Side-chain swaps in a minibinder against an echinoderm IMP2-like protein

This site on an IMP2-like protein from Echinodermata posed a mixed chemical problem: a binder had to cover aromatic and aliphatic side chains spread over helices and strands while accommodating the charged and hydroxyl groups among them.

Target sequence: MAGIALRFLRSSGNLIGRFGAYSAILYCTAHCISEYALDFTKCTGPSMQPTIENNDIVLTEHISTKFFNRVDKGDVVVLRSPMDPTQFLCKRVVGMEFDEVPGNRWKFLRTKNVPKGHIWIEGDNSSNSTDSREFGPVPLAMVRGRAVLRVWPWERRGYLAPQPASR

Starting binder, 63 residues: SHKLMMLYLLIFFIAQGMIGEVEEKMKKAKSEEDKLENEFNKQILKGIRDMIAEALDEHAAAN

Predicted structure:
């Protein structure tokens, strides 16, 4: 009886100590690399539903944008808002430089192309998104990083859909 | 804040991983005492994880 209780207390004490050590190591490591490679971003608003719900936390990577200066069509990106630079947006890259404006918005006479060094971004929730359809193409330099997967809420963790299921 | 959100996420991941370790130990448990010890430790870790998840949900909703 007493020996079993002492065994369980020692076992749980070791468990809690390991939790603390792992947590300290991981936090320090993540803190050191978050500036250069990976970070967590809270996404707000309805514009990327159902791909990203309000208050979802996503893992963003900076390597593609910081070191290779590149994003691809279909990527979900985190960028500074052209309308309010203090705010960050999550949107999908729908057009690359030199692409025609997506969705045939200007259907007569002249094609409009995305300028060099710019991307065309749209929210997955077409009916409720303020994106390039309102403020035009966005310079690639405004892109902070590429969202790769949802990490919170834990129940809905996983890779982000590469394209909206239907449009 | 961003730092607090990062802390909560990372310690949540650690708790989840440690629960997985205990579950693997439970598959290999040979005695009733080993089974009870692992179940006790699993419940402690789940309590910690659930408190962190609650804190993270509140932080996400507030900011």
């Amino acid at each position: 009886m007493a020996g079993i209780a002492l065994r369980f207390l020692r076992s749980s004490g070791n468990l809690i100590g390991r939790f603390g050590a792992y947590s300290a190591i991981l936090y320090c490591t993540a803190h050191c690399i978050s500036e250069y490679a990976l970070d967590f971003t809270k996404c707000t608003g309805p514009s990327m539903q159902p791909t990203i719900e309000n208050n979802d936390i996503v893992l963003t990577e900076h390597i593609s944008t910081k070191f290779f200066n590149r994003v691809d069509k279909g990527d979900v990106v985190v960028l500074r808002s052209p309308m309010d630079p203090t705010q960050f947006l999550c949107k999908r890259v729908v057009g690359m430089e030199f692409d025609e404006v997506p969705g045939n918005r200007w259907k007569f006479l002249r094609t409009k192309n995305v300028p060099k060094g710019h991307i065309w971004i749209e929210g997955d929730n077409s009916s409720n998104s303020t994106d390039s359809r309102e403020f035009g193409p966005v310079p690639l330099a405004m892109v902070r990083g590429r969202a790769v997967l949802r990490v919170w809420p834990w129940e809905r963790r996983g890779y982000l859909a590469p394209q909206p299921a239907s449009r | 804040s961003h730092k607090l959100m990062m802390l909560y996420l990372l310690i949540f991941f650690i708790a989840q991983g440690m629960i997985g370790e205990v579950e693997e130990k439970m598959k290999k448990a040979k005695s009733e005492e080993d089974k009870l010890e692992n179940e006790f430790n699993k419940q402690i870790l789940k309590g910690i994880r659930d408190m962190i998840a609650e804190a993270l949900d509140e932080h996400a909703a507030a900011n």

The binder's first helix lay along target F19, Y22, L26 and Y27 and reached strand residues F40, I57 and W152. Its second helix ran from target R7 and F8, past L15, to W152. All structures and binding outcomes here were predicted by computer, and none was measured. Each variant was compared with its parent, the best design up to that point.

When N41D was applied to the binder, predicted binding went down. In the parent, N41 on the second helix hydrogen-bonded to target S11 and lay against L15. The variant could not be placed reliably, but a negative charge may have been costly beside that leucine.

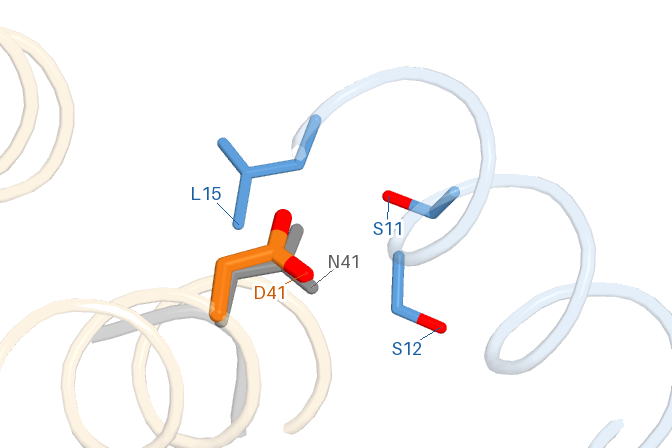
N41D overlaid on the parent's pose, with the old side chain gray, the new one orange, and target S11, S12 and L15 blue. These views use one predicted model apiece and draw its polar contacts as dashes; a bond that most other predictions lack is treated as absent in the text.

With L9M, the modelled association deteriorated. L9, on the first helix, had nestled among target F40, I57, V151 and W152. No dependable arrangement emerged for the variant; branched leucine plausibly filled this hydrophobic patch better than flexible methionine.

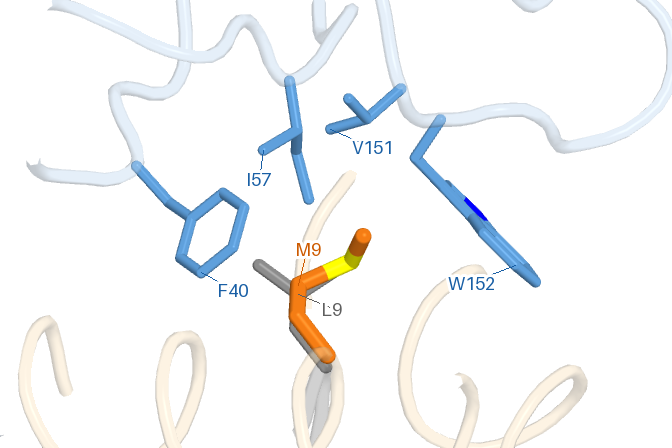
L9M with target F40, I57, V151 and W152.

For D34Q, the predicted outcome was a loss of affinity. D34, early in the second helix, had formed a salt bridge with target R7. The new geometry was uncertain, but a neutral amide could not supply the same charge pairing, a likely reason for the loss.

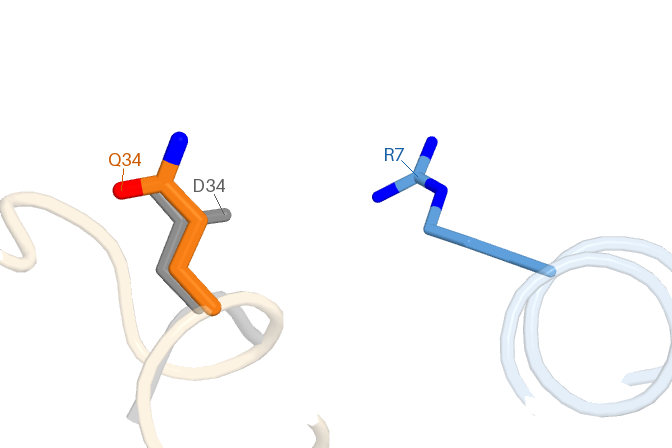
D34Q with target R7.

L36I was predicted to reduce binding. Binder L36 had rested against the ring of target F8. Moving the branch nearer the backbone may have spoiled that fit or strained the helix, although the variant's contacts remained unresolved.

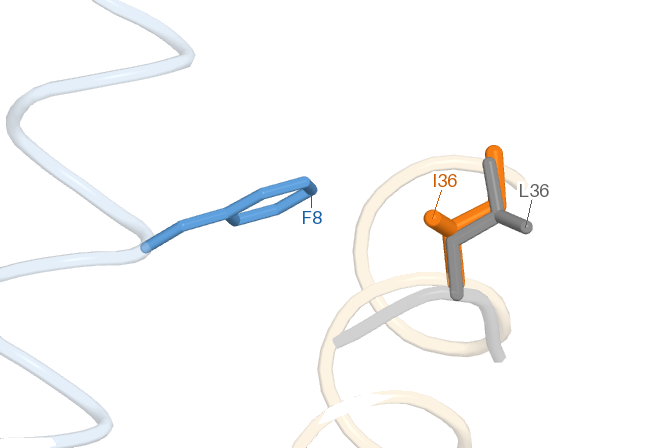
L36I with target F8.

In the L56M variant, computed recognition of the target was far poorer. L56, late in the second helix, had leaned on target W152. Leucine's shape may have suited the indole, but with no trustworthy model of the new complex, the size of the drop went unexplained.

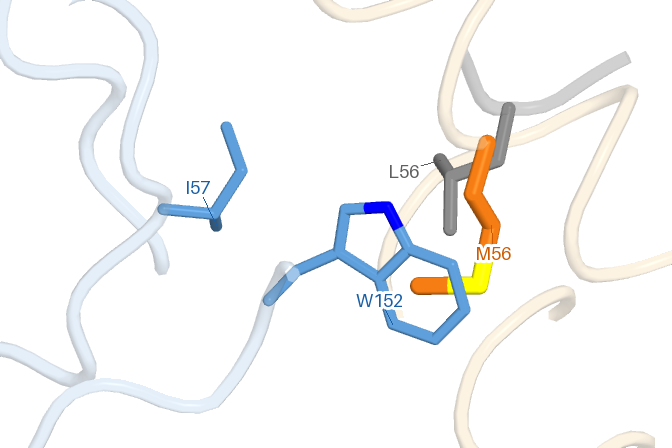
L56M with target I57 and W152.

When N41I was introduced, expected binding fell sharply. Isoleucine offered hydrocarbon to target L15 but could not keep the side-chain hydrogen bond to S11, and the binder's placement became uncertain. Together with N41D, this suggested a preference for a neutral amide here.

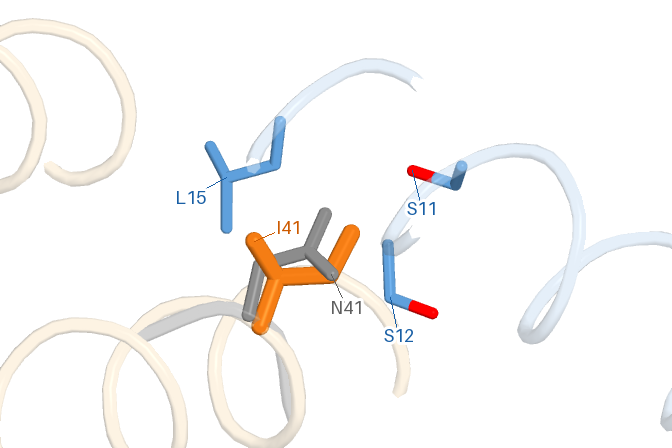
N41I overlaid on the parent's pose, with target S11, S12 and L15.

With I11M, the modelled association improved greatly. Both side chains touched target F19 from the first helix, but binder A15 and I52 now met that ring too, and binder E33 reached target I4. The longer, unbranched methionine may have let both helices settle around F19. This variant became the parent.

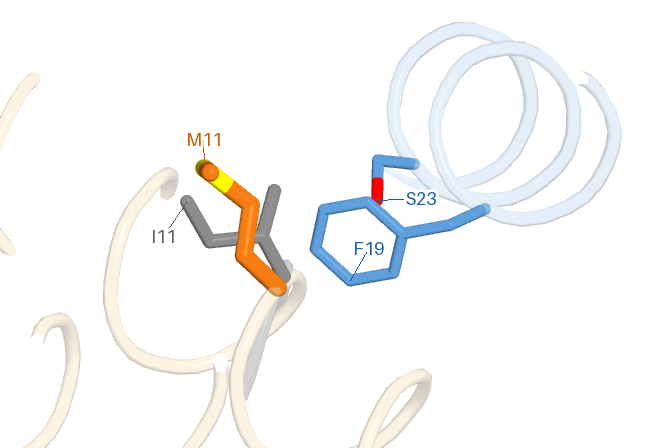
I11M with target F19 and S23.

For H2F, the prediction was a large loss of affinity. Near the binder's amino terminus, H2 had hydrogen-bonded to target D39 and the backbone of target F40. Phenylalanine lay against both, and S34, without those bonds. Elsewhere some contacts formed and others lapsed, including that of binder I52 with target F19. Nonpolar contact was apparently a poor substitute for histidine's polar ring.

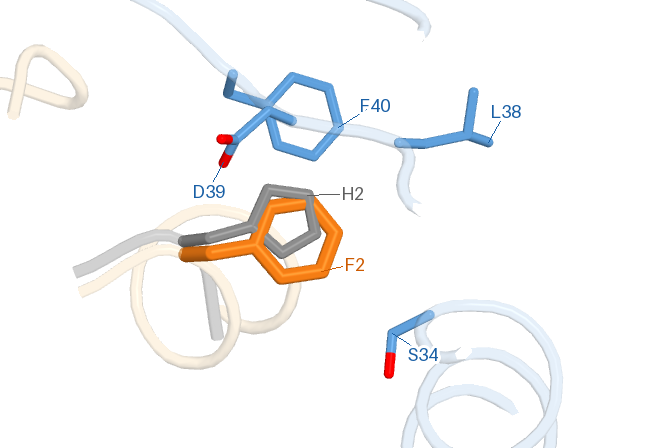
H2F, with the parent overlaid on the new pose, beside target S34, L38, D39 and F40.

D57K was computed to weaken binding. D57, late in the second helix, had both touched and hydrogen-bonded to target W152. Lysine found no lasting partner, and binder L9 lost target V151. Aspartate probably accepted a bond from the indole NH, which lysine's side chain could not do.

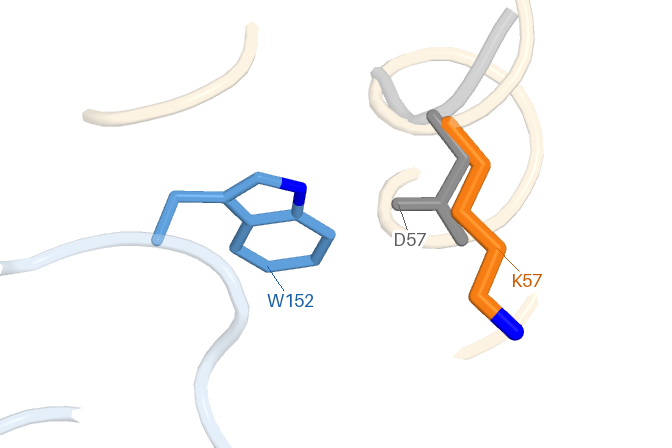
D57K with target W152.

In the I44F variant, predicted recognition was much poorer. I44, on the second helix, had only grazed target S12 and I16, whereas phenylalanine pressed against both. Binder E37 added contact with target R7, but binder A15 lost target F19. The larger ring may have disturbed the neighbouring fit.

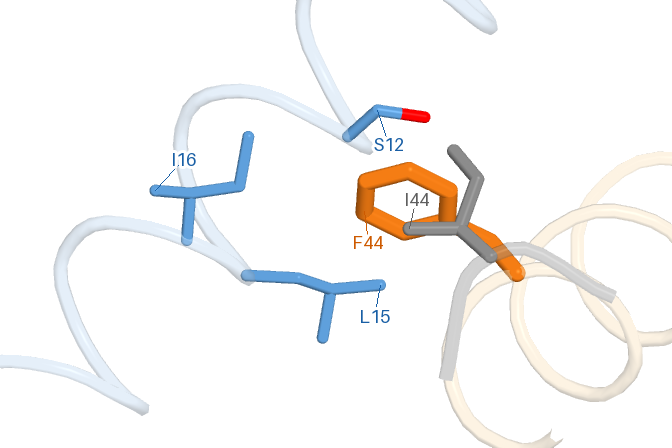
I44F with target S12, L15 and I16.

When N41S/D57I was applied, computed binding dropped steeply. The swaps replaced the binder's hydrogen-bonding partners for target S11 and W152, and no reliable complex resulted. Serine may have been too short and isoleucine could not accept a bond, but their effects were not separated.

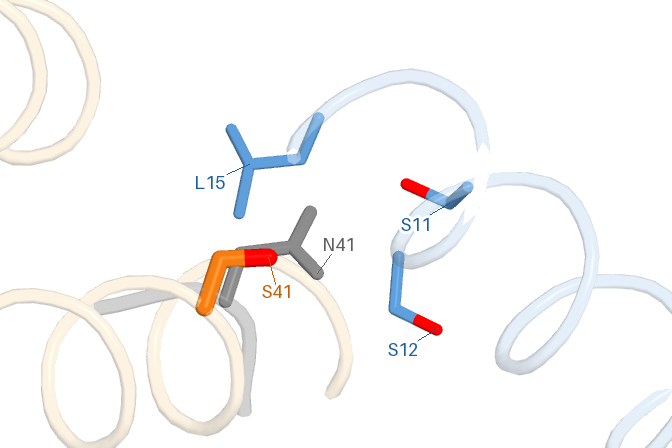
N41S overlaid on the parent's pose, with target S11, S12 and L15.

With Q16W/N41M, the predicted association deteriorated markedly. Binder Q16 had rested on the target's loop residue W154, while N41 had bonded to target S11. The variant's position was indeterminate. Crowding by tryptophan, loss of the asparagine amide, or both could have been responsible.

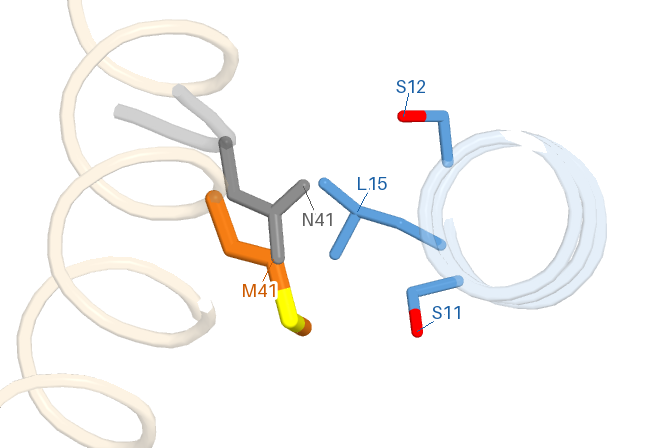
N41M with target S11, S12 and L15.

For I14V, the predicted outcome was a gain of affinity. I14, on the first helix, had contacted target F19, Y22 and L26. Valine kept the aromatic partners and released L26, while binder I44 gained target L15. Trimming the side chain may have eased a tight fit. The swap joined I11M in the parent.

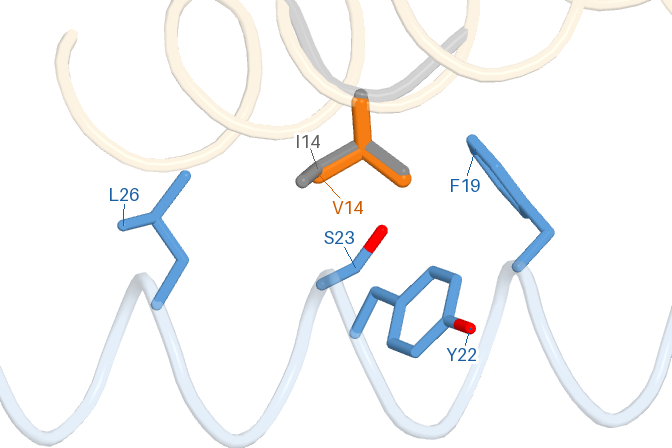
I14V with target F19, Y22, S23 and L26.

M6H/A60S was predicted to reduce binding. Binder M6 had lain against target Y27, A30 and F40; histidine kept only F40, while hydrogen-bonding to its backbone and to D39. At the end of the second helix, S60 retained alanine's backbone bond to target K42 and added a bond to the backbone of N55. The new polar links perhaps failed to repay lost hydrophobic contact, though neither swap was tested alone.

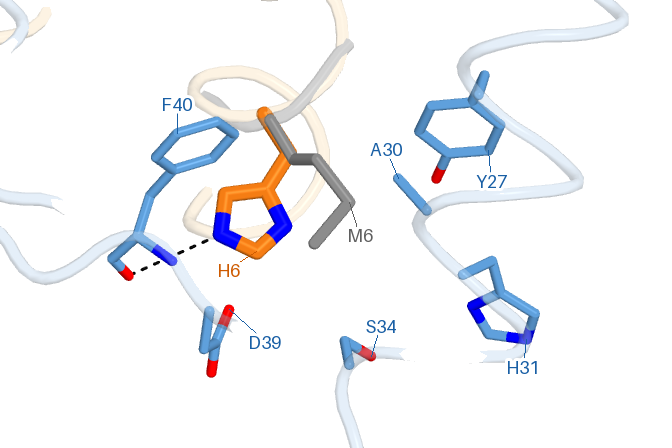
M6H with target Y27, A30, H31, S34, D39 and F40.

In the E37D variant, modelled recognition was far poorer. E37, on the second helix, had formed a salt bridge with target R7, lain against F8 and S11, and hydrogen-bonded to S11. Aspartate sustained none of this, and binder L36 lost target F8. Since the charge was unchanged, shorter reach was the likely cause.

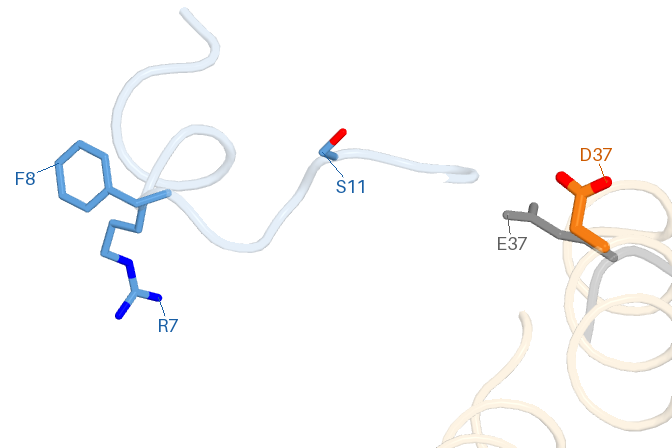
E37D with target R7, F8 and S11.

When L10S/A60I was applied, predicted binding went up. On the first helix, S10 kept leucine's contacts with target L26 and Y27 but not F40. Binder I60 preserved the backbone bond to target K42 and added packing against K42, N55 and I57. Binder F13 and V14 gained target L26, and binder M6 gained target H31, while binder L9 and D57 lost packing against target V151 and W152, respectively. Serine may have let the helix sit closer, and isoleucine may have covered more strand surface, but neither could be credited alone. Both were carried forward.

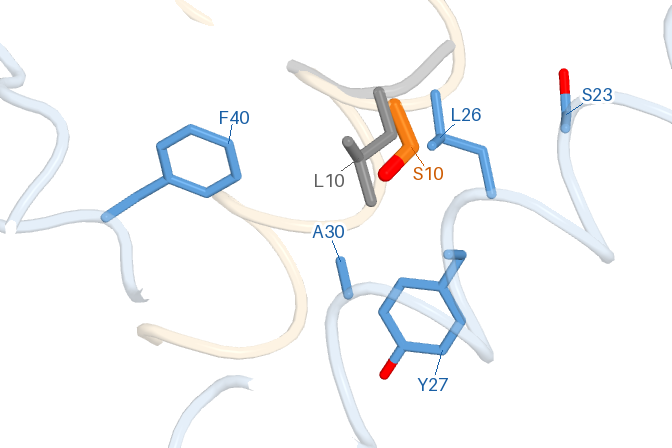
L10S with target S23, L26, Y27, A30 and F40.

With E33R/L45R, the computed association worsened greatly. On the second helix, E33 had paired with target R7 and L45 had covered target L15. The variant could not be positioned with confidence. Charge repulsion at the first site and a buried charge at the second were both plausible causes, and the parent was retained.

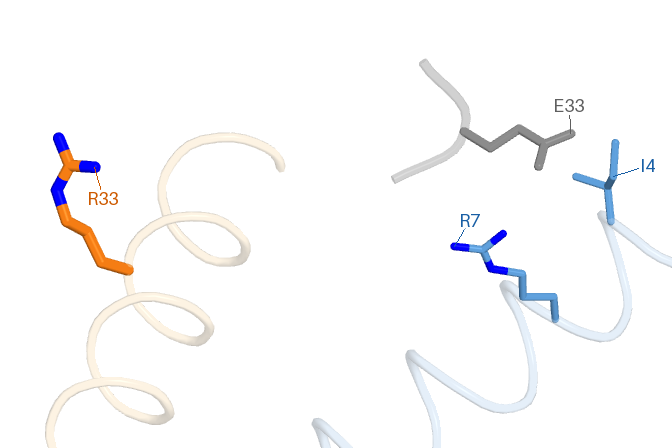
E33R overlaid on the parent's pose, with target I4 and R7.

The best design overall carried L10S/I11M/I14V/A60I. Its interface was modelled with confidence, and its predicted binding was far better than that of the start.

Final binder: SHKLMMLYLSMFFVAQGMIGEVEEKMKKAKSEEDKLENEFNKQILKGIRDMIAEALDEHIAAN

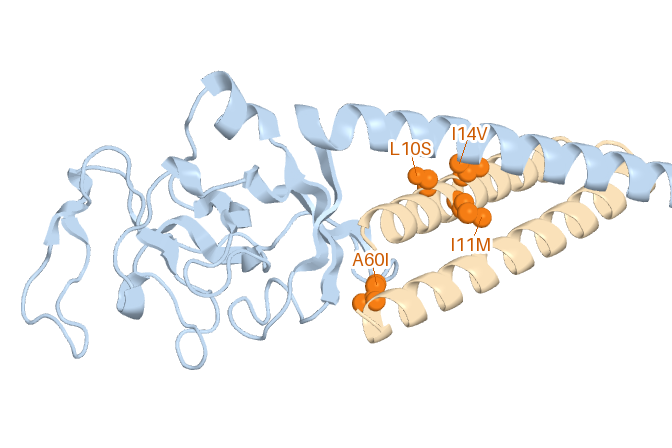
The final complex, with the target pale blue, the binder pale orange, and side chains that differ from the start as orange spheres.

The predictions favored a closely fitted hydrophobic centre around target F19, Y22 and L26, with methionine at binder position 11 and a compact valine at 14. They preferred leucine at binder positions 9 and 56 against the target's strands and at 36 against target F8, and favored serine at 10 and isoleucine at 60 as a pair. The preferred polar anchors were binder H2 for target D39, an acid at 34 and a full-length glutamate at 37 for target R7, asparagine at 41 for target S11, and aspartate at 57 for target W152. They argued against aromatic bulk at binder position 44, against arginines at 33 and 45 together, and against shortening, recharging or making nonpolar those anchors, even where the replacement touched more of the target.